A nanobody against an ArsR/SmtB family regulator

The target was a metalloregulator of the ArsR/SmtB transcription factor family from Bacteroidota, possibly a single domain of the full protein. The site was mostly helical and mixed hydrophobic side chains with charged ones, notably lysines.

Target sequence: MAKKSSGNLAEGRKILRALNHKLRLKLIKYIDKNKGTFVKKMYKDLKLEQSVTSQHLRILREAGIVTTQREGKNIRYFIDYDRVKFIIKRVDDFLD

Starting nanobody sequence: EVQLVESGGGLVQAGGSLRLSCVASGINIDLRINAWYRQPPGNERDWVATIFSDLRFYADSVKGRFTVSRDNAKNTLYLQMNSLEPEDTATYYCWDLWENIWGQGTLVTVSS

Predicted structure:
Amino acid sequence: MAKKSSGNLAEGRKILRALNHKLRLKLIKYIDKNKGTFVKKMYKDLKLEQSVTSQHLRILREAGIVTTQREGKNIRYFIDYDRVKFIIKRVDDFLD
Amino acid sequence: EVQLVESGGGLVQAGGSLRLSCVASGINIDLRINAWYRQPPGNERDWVATIFSDLRFYADSVKGRFTVSRDNAKNTLYLQMNSLEPEDTATYYCWDLWENIWGQGTLVTVSS
Repeated sequence: MAKKSSGNLAEGRKILRALNHKLRLKLIKYIDKNKGTFVKKMYKDLKLEQSVTSQHLRILREAGIVTTQREGKNIRYFIDYDRVKFIIKRVDDFLD
Repeated sequence: EVQLVESGGGLVQAGGSLRLSCVASGINIDLRINAWYRQPPGNERDWVATIFSDLRFYADSVKGRFTVSRDNAKNTLYLQMNSLEPEDTATYYCWDLWENIWGQGTLVTVSS
């Protein structure tokens, strides 16, 4: 069994906490289905408040689950599939 | 009480197929992150497959051979295992992220 570093544990738990919320899973589903999308489309289609949507997207981005690309004055959100796969493969390393 | 119960394991010859089931109770498996893991004899538990939303992820060792799916009406998670190899011999567990719970496991033995 490989020795866990404290930085690796903290990062993994941050990712798991970011995934453990029904609304954030809905946002991930929406972004994936649309192959990347803008925040306005998300909150309009999911019937959410703009501020709530932005807050949850920030949580996902800070965990590295989503990434952004500037397109003019708009920002497009994408799923980082490698990062999601990484945490899923090693869930036992991060559970208490 | 929340429970996950695996079934469908057994003895199968190499090249064969099995479908594992994981019936959930106490939770609705819709819009959740669920996974299959396996523990080969004397070894660590390894990730096999994960389903959340419309996304499905697979370990490289099972990609193209195994399919994870979900039937919301039956509150059941499935693992379809095709082209089985002796190296697939393990106790298979289903898992739910939100509750952080595991089933009891179901043993799959693949003979040469």

Residues are numbered sequentially along each chain, not by an antibody scheme. Every structure and outcome here was computed, and none was measured in an assay.

The starting nanobody, the current lead at the outset, could not be placed reliably on the target, so its residues had no assignable contacts. The first trial combined L55K and Y58D in CDR2 with W95I and N100I in CDR3. The bottom line was poorer predicted binding. The variant's placement was also uncertain, and no single mutation could be blamed.

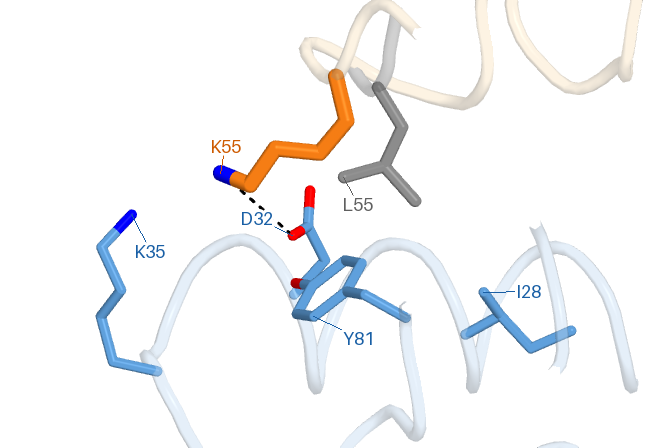
Binder mutation L55K near target Ile28, Asp32, Lys35 and Tyr81, with the old side chain gray, the new one orange and target residues blue. Here and below, any dashes link polar atoms that lie close in one sampled model; the discussion ignores those that don't recur across predictions.

The second trial made S53K, L55F and Y58K in CDR2 and N100D in CDR3. After these mutations, the binder was predicted to bind more loosely. No dependable interface emerged to explain why.

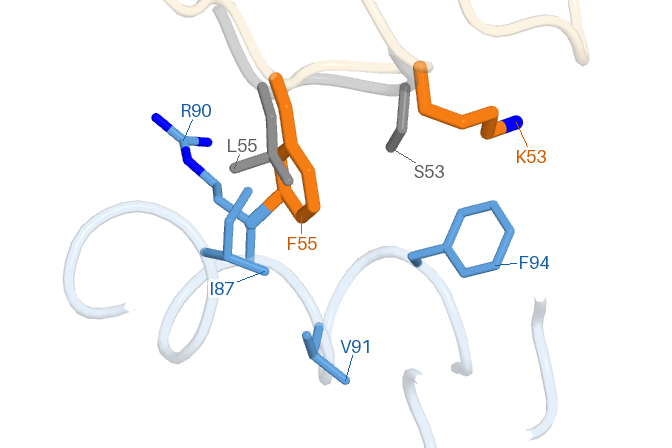
L55F and S53K with target Ile87, Arg90, Val91 and Phe94, the old binder laid onto the new pose.

Next came S53D alone, exchanging a small CDR2 hydroxyl for a carboxylate. The calculation suggested poorer binding. The pose remained unsettled, and adding an acid was evidently not enough to engage this lysine-rich site.

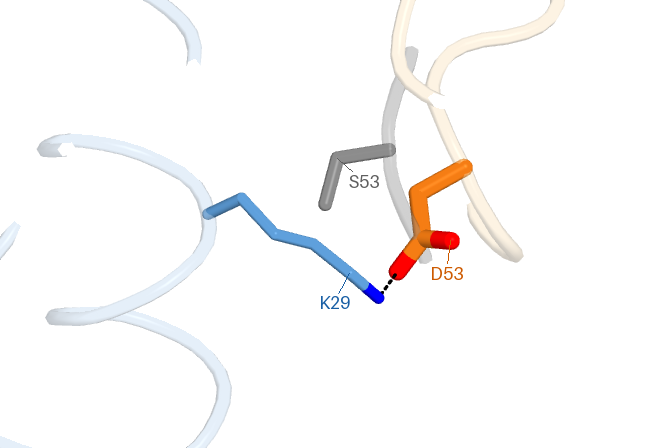
S53D beside target Lys29.

R32Y replaced a positive CDR1 side chain with a neutral aromatic one. With it applied, predicted binding stayed about flat. The complex was still ill defined, and the lead kept its arginine.

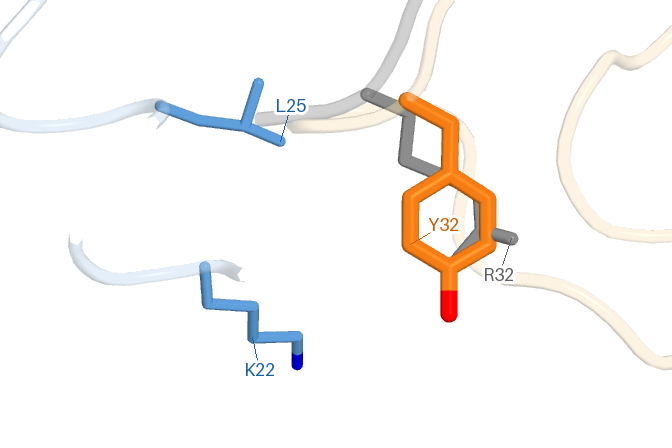
R32Y with target Lys22 and Leu25.

L97T put a smaller, polar residue into CDR3. This binder was modelled as holding the target more loosely. Lost hydrophobic surface might have mattered, but there were no trustworthy contacts to check.

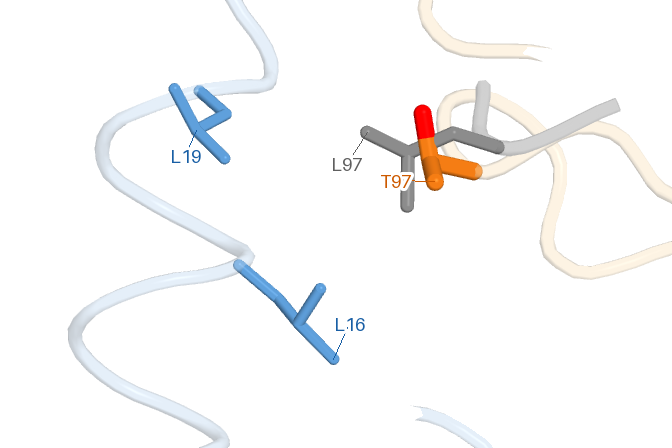
L97T with target Leu16 and Leu19.

L31I, in CDR1, kept the side chain's size and moved its branch toward the backbone. The verdict was poorer predicted binding, again without a credible pose to explain it.

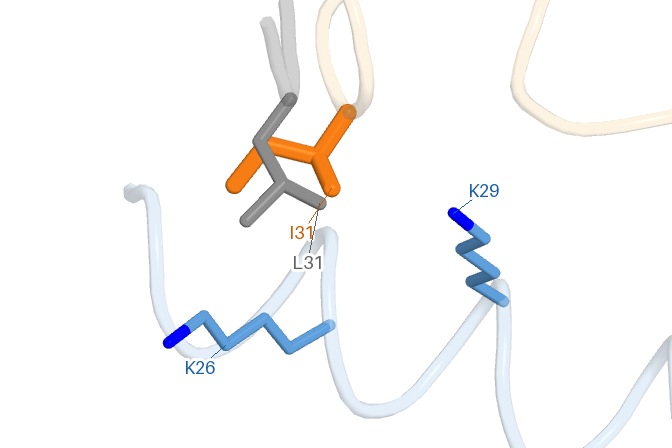
L31I with target Lys26 and Lys29.

L55E turned the CDR2 leucine into an acid. Afterward the binder was expected to bind more loosely, and where it sat remained unclear.

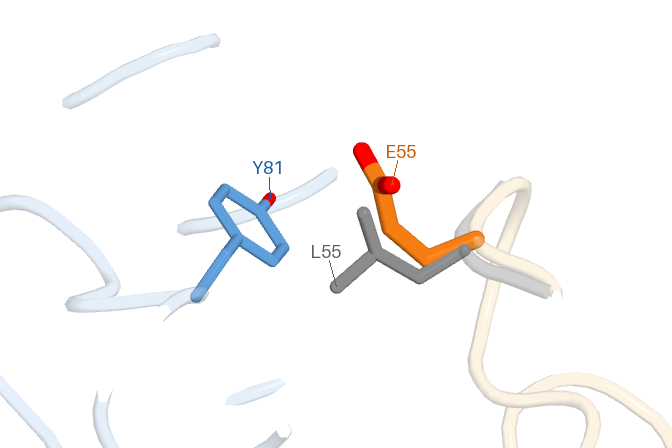
L55E with target Tyr81, the old binder laid onto the new pose.

L55M replaced the same leucine, still without known partners, with an unbranched hydrophobic chain. The modelling suggested better binding, and this became the current lead. The binder now had a defined pose, with Met55 lying against target Ile28, Asp32 and Tyr81. A flexible, uncharged chain plausibly fitted there better than branched leucine or glutamate, which would bring a like charge toward Asp32. Lysine and phenylalanine had been tried only alongside other mutations.

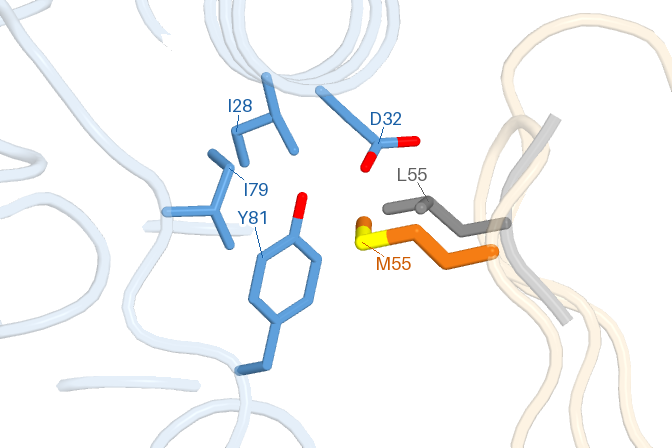
L55M among target Ile28, Asp32, Ile79 and Tyr81.

T50V swapped a hydroxyl for a methyl in CDR2, where the threonine rested on target Ile88. With this mutation, computed binding went down, and the pose became uncertain again. Valine would seem a natural neighbor for isoleucine, so that contact did not explain the loss. The hydroxyl may have helped shape the binder itself.

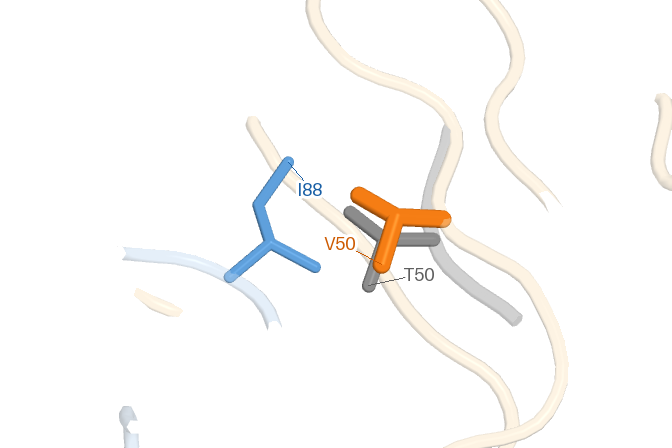
T50V beside target Ile88.

W98M changed a CDR3 tryptophan that hydrogen-bonded to target Asn20 and leaned on Asn20, His21 and Leu25. The variant was predicted to bind more tightly and became the current lead, carrying L55M and W98M. Met98 kept only the Leu25 contact. The contacts did not account for the gain, though a slimmer side chain may have settled more easily beside the target's loop.

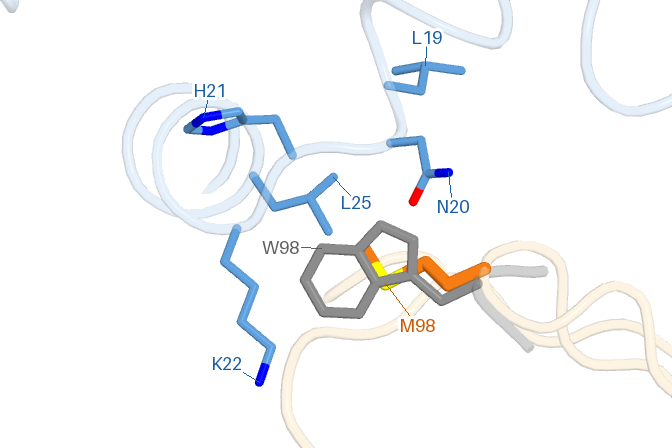
W98M with target Leu19, Asn20, His21, Lys22 and Leu25.

The next trial combined L31I, T50V, Y58K and N100K. Binder Leu31 lay against target Leu25, Lys26 and Lys29, Thr50 against Ile88 and Asn100 against Leu95, while Tyr58 made a backbone hydrogen bond to Lys85. The upshot was much poorer predicted binding. Ile31 and Val50 kept their partners, but neither new lysine held a steady contact. Binder Trp102 picked up Leu95, while Phe52 lost target Val84 and Met98 lost Leu25. Extra positive charge may have suited this site badly, although L31I and T50V had each been unfavorable alone.

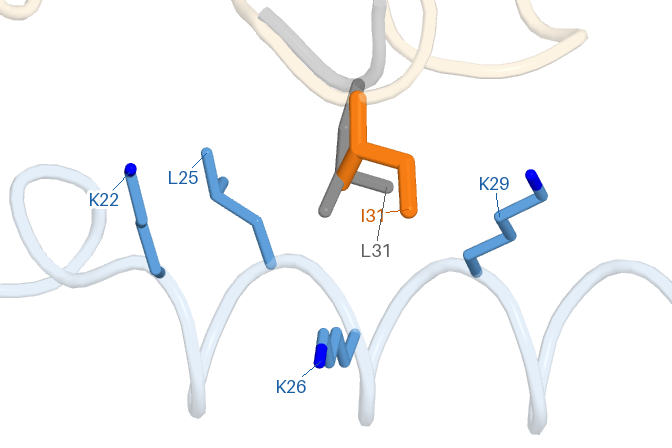
L31I with target Lys22, Leu25, Lys26 and Lys29.

F57T removed a CDR2 ring that spanned target Tyr81, Val84, Lys85 and Ile88. After it, the binder was predicted to bind more loosely. Thr57 reached only Lys85, and binder Phe52 lost target Leu19 and Val84. New contacts elsewhere, including a salt bridge from binder Asp30 to target Lys29, did not compensate. Threonine was probably too small to cover that largely hydrophobic helix face.

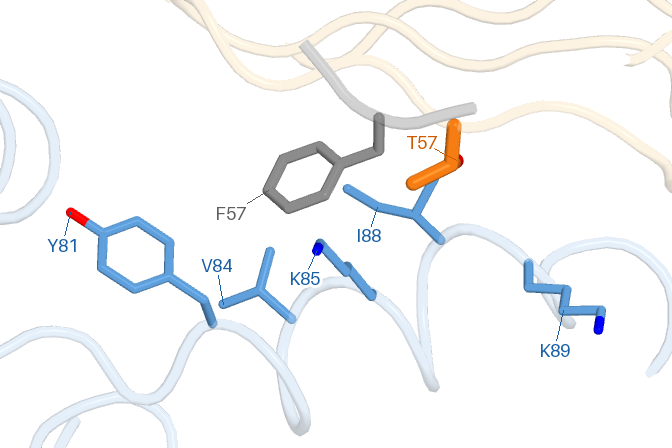
F57T with target Tyr81, Val84, Lys85, Ile88 and Lys89.

L97Q placed an amide where the CDR3 leucine only grazed target Leu16 and Val91. The calculation pointed to poorer binding. Gln97 brushed Leu16, Leu19 and Asn20 without a hydrogen bond, and binder Phe52 again lost Leu19 and Val84. Binder Met98 gained target Lys22, and Lys63 moved clear of target Lys85. A polar group without a partner may have been costly among those leucines.

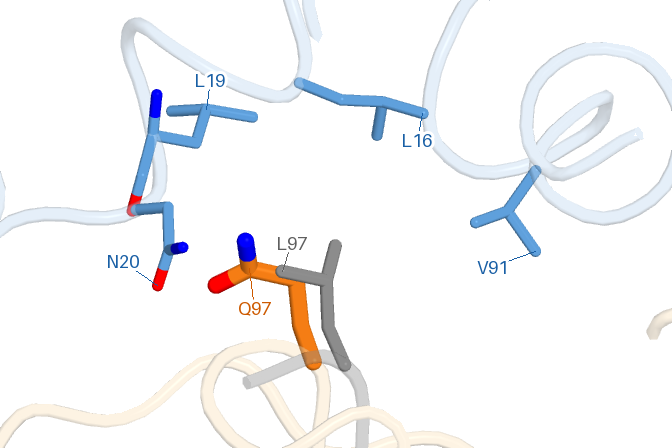
L97Q with target Leu16, Leu19, Asn20 and Val91.

Another trial joined L31D, T50E, F52Y and D54I. Binder Leu31 touched target Leu25, Lys26 and Lys29, and Thr50 touched Ile88. Phe52 nestled among Leu19, Leu25, Ile28 and Val84, while Asp54 skimmed Lys29 and Asp32. With these applied, predicted binding fell sharply, and the pose was no longer dependable. Putting a carboxylate and a hydroxyl against hydrophobic surface was a plausible cause, but no mutation was isolated.

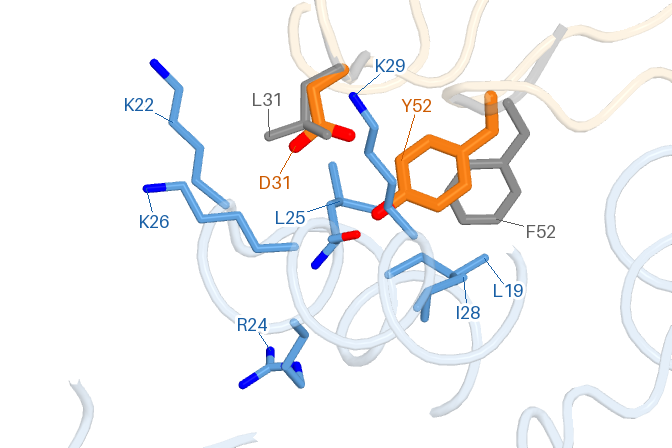
F52Y and L31D with target Leu19, Lys22, Arg24, Leu25, Lys26, Ile28 and Lys29, the variant laid onto the earlier pose.

I29V, L31D and R32Y in CDR1 were then combined with L97Q. Binder Ile29 had no consistent partner, Leu31 lay on target Leu25, Lys26 and Lys29, Arg32 sat near the like-charged Lys22, and Leu97 grazed Leu16 and Val91. This variant was modelled as binding more tightly and became the current lead, keeping all four mutations.

Val29 still made no steady contact. Asp31 formed a salt bridge with target Lys29, Tyr32 rested on Lys22, and Gln97 hydrogen-bonded to the backbone of Leu19. Binder Asp30 also engaged Lys29, and Ser53 hydrogen-bonded to target Asp32. Phe52 lost Leu19 and Val84 here too, so that loss was not always decisive. A more acidic CDR1 probably complemented the lysines, and the glutamine now had a partner. Credit belonged to the set, since R32Y alone had been about neutral in the starting design and L97Q alone unfavorable in the preceding lead.

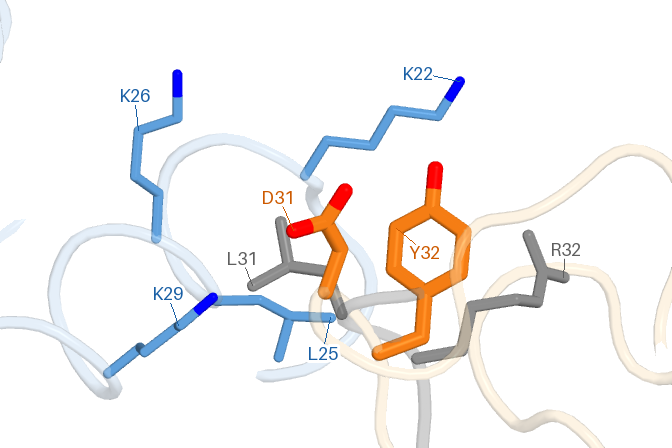
L31D and R32Y with target Lys22, Leu25, Lys26 and Lys29.

F52Y, S53Q, D54E and F57L together reworked CDR2. Binder Phe52 contacted target Leu25, Ile28 and Lys29, and Phe57 covered Val84, Lys85 and Ile88. Ser53 touched Lys29 and hydrogen-bonded to Asp32, while Asp54, despite its like charge, made a backbone hydrogen bond to Asp32 and a salt bridge with Lys33. The bottom line was far poorer predicted binding, with no reliable placement left. Longer polar side chains and altered aromatics may have spoiled a close fit, though their effects could not be separated.

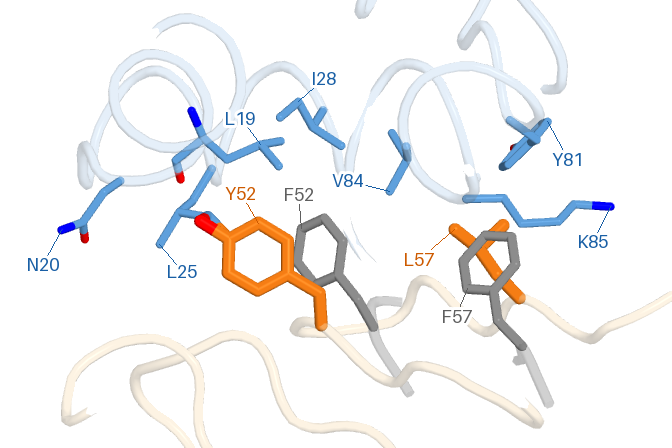
F52Y and F57L with target Leu19, Asn20, Leu25, Ile28, Tyr81, Val84 and Lys85.

The best design overall carried I29V, L31D, R32Y, L55M, L97Q and W98M. It was predicted to bind far better than the start, with moderate confidence in its interface.

Final nanobody sequence: EVQLVESGGGLVQAGGSLRLSCVASGINVDDYINAWYRQPPGNERDWVATIFSDMRFYADSVKGRFTVSRDNAKNTLYLQMNSLEPEDTATYYCWDQMENIWGQGTLVTVSS

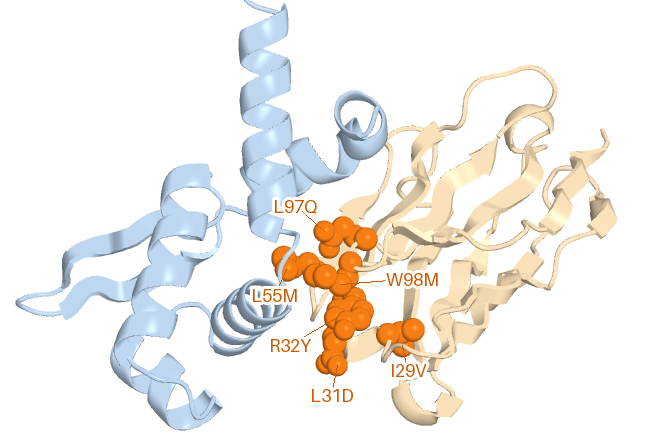
The final complex, with the target pale blue, the binder pale orange and side chains differing from the start as orange spheres.

The predictions favored hydrophobic cover for the target's helices. Binder Ile33 met target Leu19 and Leu25, Phe52 met Leu25 and Ile28, Phe57 spanned Val84 and Ile88, Trp47 lay on Ile88 and Lys89, and Trp95 reached Val91 and Leu95. The individually supported gains were flexible methionines at binder position 55, beside target Asp32 and Tyr81, and position 98, beside Leu25 and, in the final model, Asn20 through Lys22.

Around that core, the models favored matched polar groups: binder Asp30 and Asp31 for target Lys29, Ser53 for Asp32, Asp54 for Lys33, and framework Arg45 for Asp92. Tyr32 against target Lys22 and Gln97 at the Leu19 backbone were supported only as part of a combination. The predictions argued against a small residue at binder position 57, valine at 50, isoleucine at 31, acids at 53 or 55, and an unpartnered polar group at 97. More tentatively, they discouraged added lysines and tyrosine at 52, which appeared only in unfavorable combinations.